# Substitutions in a minibinder against a zinc-dependent peptidase

The target is a zinc-dependent peptidase from Pseudomonadota.

Target sequence: MWSYQAWRNRRILSRSSVDESVWMGLFERMPLLHRLNLEEWGRLRELSLLFLHAKAIEPVQGLELGQEQRLLIAVQACLPILNLNLDWLDGWVEIIVYPDAFITRREAVDGAGVVHTHRNILGGEAWLRGPLVLSWRDIEASEPGQNLVIHEIAHKLDMLDGRANGYPPIHKQMIRQEWSAKFTAAYDDLLHRCNRGEESGINPYAAENPAEFFAVCSEYFFQSPELLARIYPQVYGQLSLFYRQSPLPESD

Starting minibinder sequence: SPLLTARRILAAARRFLETQAKRKPGPGNPFEGVDSPDDIPALPPEEVREYAEIMLQAIADVLANL

A model of the two together, with the target as the first chain:
């Protein structure tokens, strides 16, 4: 069946020019990509080029982003949708990239230099159609299990059904009651561990609310899947069904 | 283009503020499902203001690229 969108996508791809050395450099510097086979990597590269055509990355405050840096953002943003499609990112266009942590009046009062702006305060549909705001420093300095780009993409996916509540629009083949039960059990366990002062092994920001739990678990799913599967194996399983990806080899 | 980017951010900010103005304030649990988008409670006023400040700062920073 002919599709105007498929034809347009092929045209965009045919006009894109990225030196192979740029792709290889990105692959080498991002260990989370090393779990992809050649076919998957090829599809991710294509999605990334389509993403850069569809989205407007705007560096600010004197930041300059070349082709490689723009692709670094795009590859990480597209990894969650590798086995979905670009339509899952519909409804927003702009990506604003600050060189350092985004400075707000609240940040200045805190004095600690930690930015909590859009993640700590503006969960939910408020960001559904607004710009995605990133800190380049945080993109470059990710801790184990952390990925700011994937975190924000997870919120955008969560919001597709009208609000960020940790329950994205799951697939028809998935069972809503299983998602709810498995995520609730893990979230309650995390809250219980936090209340008792016990370490969980994952970023305690995941306990902020169910939307942040989903976003942080999504970061771990792609960045450190072994850790997520060890701590919350049933959440790992639901994310594998949702993202249609298996970062860990399945035993069968 | 910075002008197009700023215009889009402004339109999104306007849409956000209009949506919040139509919603009823309340504790509502934003983390539980609601049956209709009309039932989503308004954000607390301080959060609405902070969101607006972030959007305005983003617009200003984008326009500085001109």
């Amino acid at each position: 069946m002919w599709s105007y969108q498929a034809w347009r996508n092929r045209r965009i791809l045919s006009r894109s020019s990225v030196d192979e050395s740029v792709w290889m450099g990105l692959f080498e510097r991002m260990p989370l990509l090393h779990r992809l086979n050649l076919e998957e990597w090829g599809r991710l590269r294509e999605l990334s080029l389509l993403f850069l055509h569809a989205k407007a990355i705007e560096p600010v405050q004197g930041l300059e982003l070349g082709q490689e840096q723009r692709l670094l953002i795009a590859v990480q943003a597209c990894l969650p949708i590798l086995n979905l499609n670009l339509d899952w990112l519909d409804g927003w266009v702009e990506i604003i990239v600050y060189p350092d942590a985004f400075i707000t009046r609240r940040e200045a009062v805190d004095g600690a230099g930690v930015v909590h702006t859009h993640r700590n305060i503006l969960g939910g549909e408020a960001w559904l159609r607004g710009p995605l705001v990133l800190s380049w420093r945080d993109i470059e300095a990710s801790e184990p299990g952390q990925n700011l780009v994937i975190h924000e993409i997870a919120h955008k996916l969560d919001m597709l059904d009208g609000r960020a509540n940790g329950y994205p629009p799951i697939h028809k083949q998935m069972i809503r009651q299983e998602w709810s039960a498995k995520f609730t059990a893990a979230y309650d366990d995390l809250l219980h561990r936090c209340n008792r002062g016990e370490e969980s092994g994952i970023n305690p920001y995941a306990a902020e609310n169910p939307a942040e739990f989903f976003a942080v678990c999504s970061e771990y799913f792609f960045q450190s899947p072994e850790l997520l599967a060890r701590i919350y194996p049933q959440v790992y399983g639901q994310l594998s069904l949702f993202y249609r990806q298996s970062p860990l080899p399945e035993s069968d | 283009s910075p002008l197009l980017t700023a215009r889009r951010i402004l339109a999104a900010a306007r849409r956000f503020l209009e949506t919040q103005a139509k919603r009823k304030p309340g504790p509502g649990n934003p983390f539980e499902g609601v049956d209709s988008p009309d039932d989503i409670p308004a954000l607390p006023p301080e959060e609405v203001r902070e969101y607006a400040e972030i959007m305005l700062q983003a617009i200003a920073d984008v326009l500085a690229n001109l």

Every outcome here rests on scoring the interface of a predicted structure, so neither structures nor outcomes are measured.

## Design 1: I9F

Problem: The starting sequence is the first template, the design to beat. What does a larger, aromatic side chain, I9F, do in helix 1?

Solution: It ranks lower, so the template stands. Neither sequence can be placed reliably on the target, leaving no contacts to explain the difference.

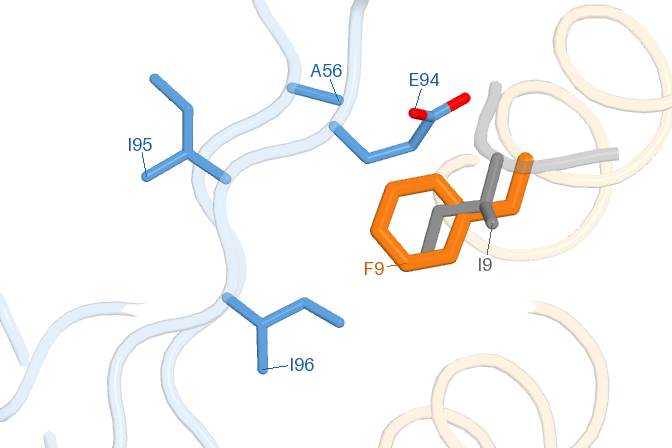
I9F near target A56, E94 and I96, with the old side chain gray, the new one orange and target residues blue. Each close-up shows one of several predicted models, with close polar atoms joined by dashes; a bond that most other predictions lack is treated as absent in the text.

## Design 2: A58I

Problem: How does a bulkier hydrophobic residue in helix 2, A58I, fare?

Solution: It comes out far ahead in the prediction and becomes the template. The binder now takes a well-defined position, with its I58 against target I96 and F102. Isoleucine probably fills space on this nonpolar patch that alanine's methyl group cannot reach.

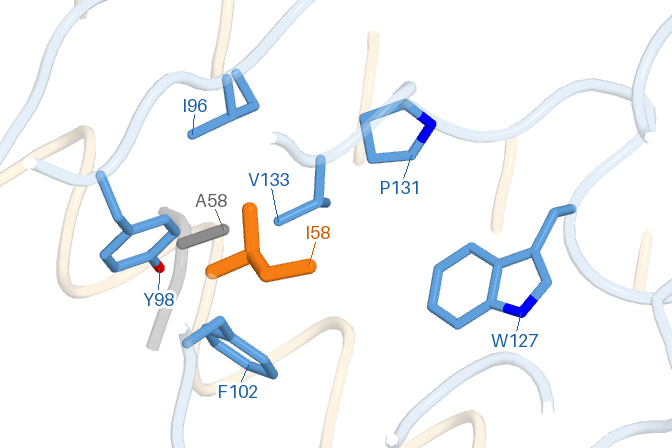
A58I among target I96, Y98, F102 and P131.

## Design 3: N29W

Problem: What follows when N29W puts a large ring in the binder's loop?

Solution: The design scores below the template. Binder N29 hydrogen-bonds through its backbone to target R163 and N165, whereas W29 leans on target G123 and N165. Binder P30 also leaves target P210, and binder F31 loses its backbone bond to target N165 and its contact with G166. The ring seems to unseat this stretch of loop.

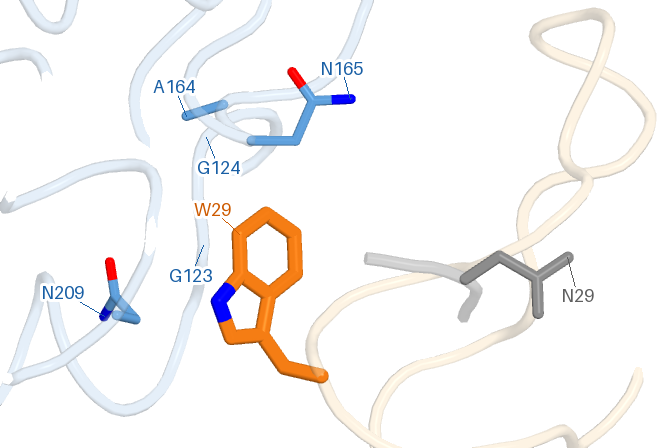
N29W near target G123, G124 and N165.

## Design 4: N65D

Problem: N65D adds a negative charge near the end of helix 2 with little change in shape. What is the effect?

Solution: It is predicted to be damaging. Binder N65 hydrogen-bonds to target E58 and the P59 backbone, while D65 bonds to the target's Q61 backbone instead. Aspartate lacks the amide's hydrogen donor and may be repelled by target E58. Farther off, the loop gains contacts with target Y167 and R163 but loses a bond to N165.

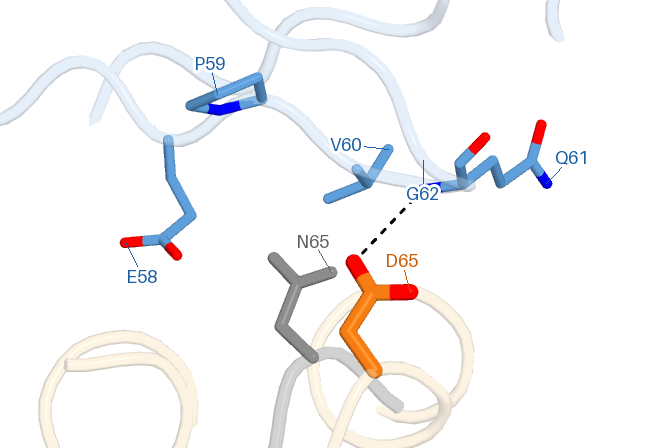
N65D beside target E58, P59 and Q61.

## Design 5: T5V

Problem: How does trading a hydroxyl for a methyl in helix 1, T5V, compare?

Solution: It comes out behind. Both side chains rest against target E58 and E94, but only threonine hydrogen-bonds to E58, which suggests that this acidic patch favors a donor. Binder N29 and F31 also lose backbone bonds to target N165, so the cost may not be purely local.

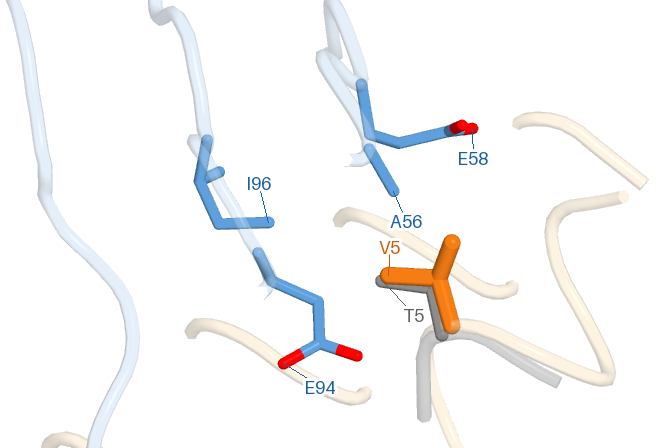
T5V next to target E58 and E94.

## Design 6: E32D

Problem: What does shortening an acidic loop residue, E32D, do?

Solution: The design ranks about level with the template, which is kept. Binder D32 retains the backbone bonds to target R163 and N165 and adds a salt bridge to target R176, which also bonds to the backbone of binder G33. These additions bring no clear predicted benefit.

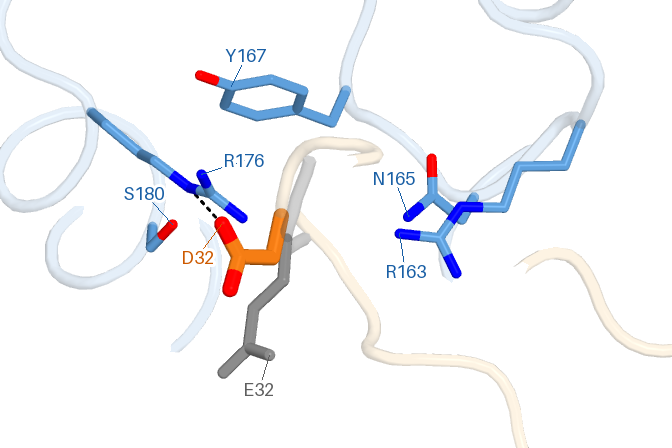
E32D with target R163, N165 and R176.

## Design 7: M55E

Problem: How does helix 2 respond to a charged residue of similar length, M55E?

Solution: The design scores far below the template. Binder M55 lies against target P131, but with glutamate the prediction no longer settles on a placement. A likely cause is the cost of stripping water from a carboxylate at a nonpolar surface.

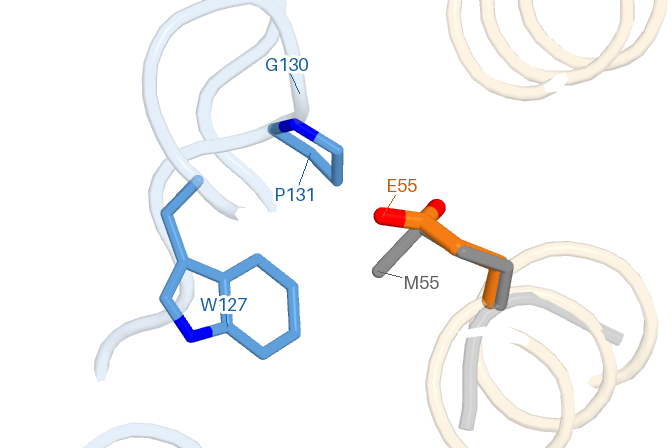
M55E near target W127, G130 and P131.

## Design 8: Q57L

Problem: Q57L replaces an amide in helix 2 with a hydrocarbon. Where does it rank?

Solution: It ranks far lower. Binder Q57 fits against target F102 and T104 while hydrogen-bonding to the target backbone at I103 and R105. With leucine, the binder's position becomes uncertain. Leucine's side chain cannot make those bonds, which may be what holds the helix in register.

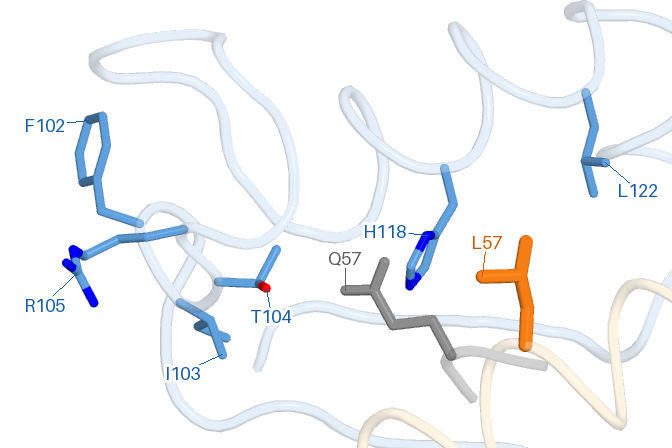
Q57L alongside target F102, I103, T104 and R105.

## Design 9: Y51S

Problem: What happens when Y51S removes an aromatic ring from helix 2?

Solution: The substitution is predicted to be advantageous, and A58I/Y51S becomes the template. Binder Y51 has no consistent partner, and S51 only grazes target L122, G123 and A126. Elsewhere, binder R15 and F16 meet target R129 and E125, respectively, and binder E46 forms a salt bridge with target R106. Binder I9 and M55 lose touch with target E94 and P131. The smaller residue may let the helices settle differently.

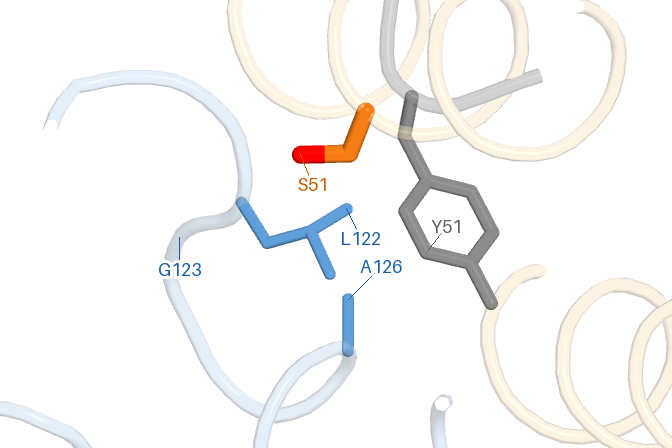
Y51S near target L122, G123 and A126.

## Design 10: N29K

Problem: How does a flexible, positive side chain in the loop, N29K, fare?

Solution: It is predicted to be tolerated, with no clear gain, so the template stays. Binder K29 keeps the backbone bond to target N165, although binder F16 loses contact with target E125. Unlike tryptophan on the earlier template, lysine appears to leave the loop seated.

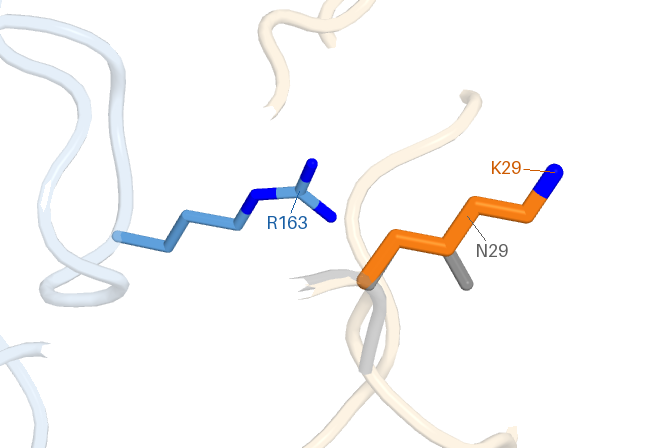
N29K with target R163.

## Design 11: D35W

Problem: What comes of swapping a loop acid for an aromatic residue, D35W?

Solution: The design falls behind in the prediction. Binder D35 forms a salt bridge with target R176, whereas W35 merely rests against it, apparently a poor exchange. Binder E47 gains contact with target I121, but binder E32 loses its bond to target R163, and binder F16 leaves target E125.

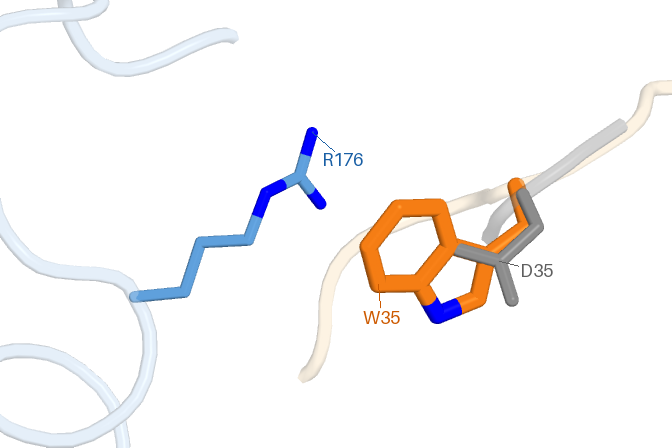
D35W beside target R176.

## Design 12: P27W

Problem: What if tryptophan replaces a loop proline, as in P27W?

Solution: The ranking hardly moves, and the template is retained. Neither residue stays in contact with the target, which probably explains the indifference. Small shifts elsewhere include a new bond from binder S51 to the target's I121 backbone and loss of the salt bridge to target R106.

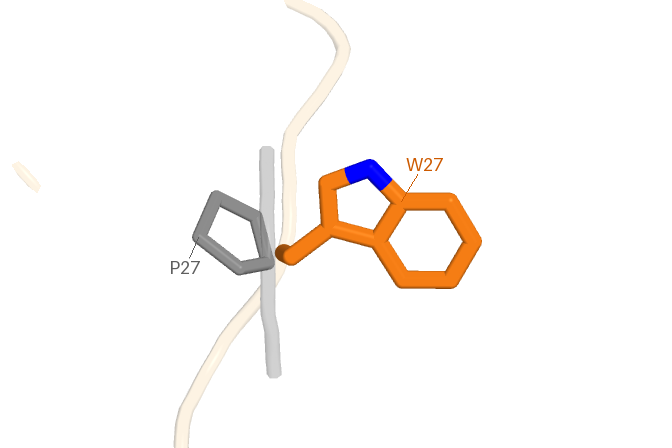
P27W, with no target residue close enough to be drawn.

## Design 13: E32V

Problem: How does a branched, nonpolar loop residue, E32V, compare?

Solution: It scores on a par with the template and is not carried forward. The backbone at binder position 32 keeps its bond to target N165 but loses the one to R163. Binder I40 also leaves target R163, and binder E46 parts from target R106, at no evident cost.

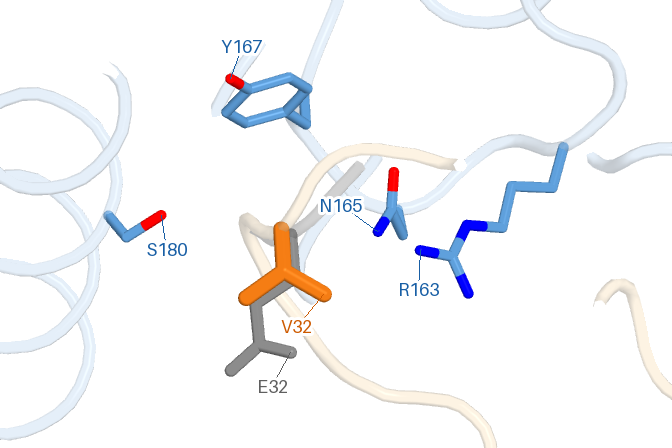
E32V near target R163, N165 and Y167.

## Design 14: E32L

Problem: What does the longer leucine, E32L, do at the same position?

Solution: This too is predicted to be neutral, leaving the template unchanged. Binder L32 preserves the backbone bonds to target R163 and N165. Since aspartate, valine and leucine each roughly match glutamate, the position seems to work mainly through its backbone.

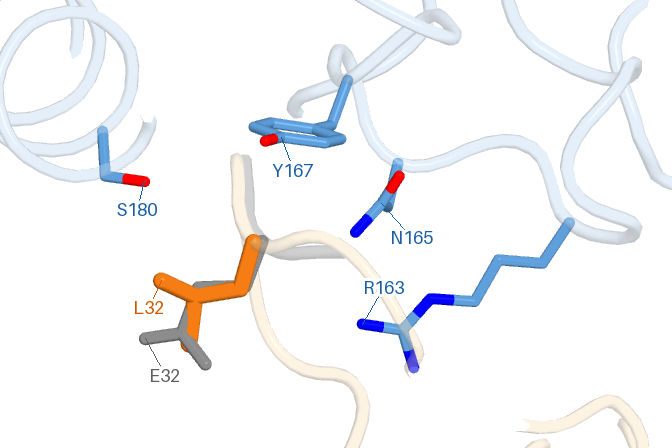
E32L near target R163, N165 and Y167.

## Design 15: N65Q

Problem: N65Q lengthens the amide near the end of helix 2. What results?

Solution: The design ranks alongside the template, which stays. Binder Q65 gives up the bond to target E58 but keeps the one to the target's P59 backbone and touches V60. Set against N65D, this suggests that a neutral hydrogen donor matters more than exact length.

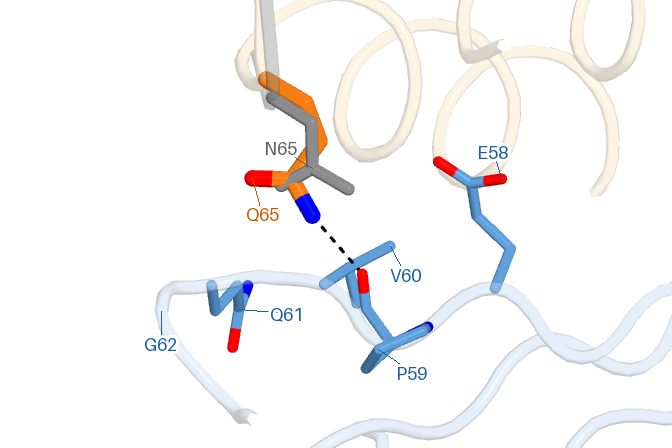
N65Q beside target E58, P59 and V60.

## Design 16: P30K

Problem: How does the loop take an exchange of rigid proline for lysine, P30K?

Solution: The substitution is tolerated in the prediction, scoring about even, and is not kept. Binder K30 lies against target P210 just as proline does, so the ring appears dispensable. Binder F16 and M55 lose their respective contacts with target E125 and A126.

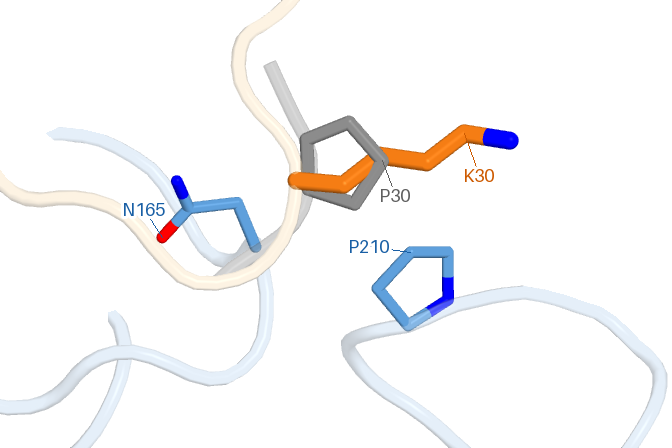
P30K with target N165 and P210.

## The final design: A58I/Y51S

The best design overall carries A58I/Y51S. It ranks far above the start, and its interface is predicted with confidence.

Final sequence: SPLLTARRILAAARRFLETQAKRKPGPGNPFEGVDSPDDIPALPPEEVRESAEIMLQIIADVLANL

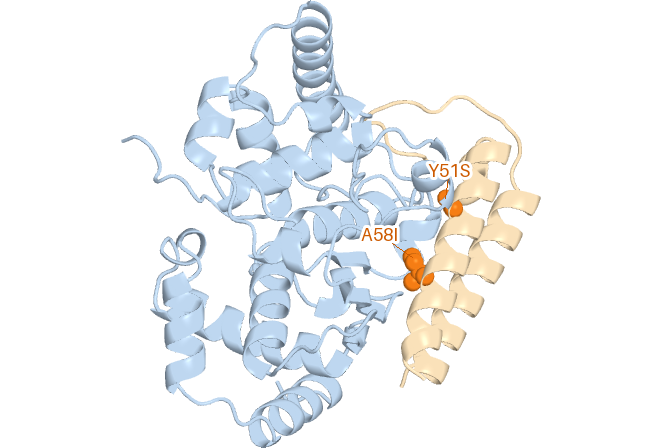
The whole final complex, with the target pale blue, the binder pale orange and the A58I/Y51S side chains as orange spheres.

## What this target wants from a binder

The predictions favor a hydrophobic face on helix 2. Binder I58, the source of the large gain, covers target I96, F102 and P131. It is flanked by binder I54, M55 and V62, and at position 51 small serine is preferred to tyrosine.

Around that face, the models favor hydrogen-bonding side chains: binder Q57 for the target backbone at I103, a hydroxyl at binder position 5 for target E58 and E94, and an amide at binder position 65 for the target's P59 backbone.

In the loop, they favor backbone bonds to target N165 and an acid at binder position 35 facing target R176. Binder F31 nestles among target F183, Y187 and F213, though no substitution tests it. Binder positions 27, 30 and 32 accept the replacements tried.

The changes predicted to be most damaging are an acid at binder position 55 and the loss of glutamine at 57. The rankings also argue against valine at 5, aspartate at 65, tryptophan at 29 or 35 and, with less structural support, phenylalanine at 9.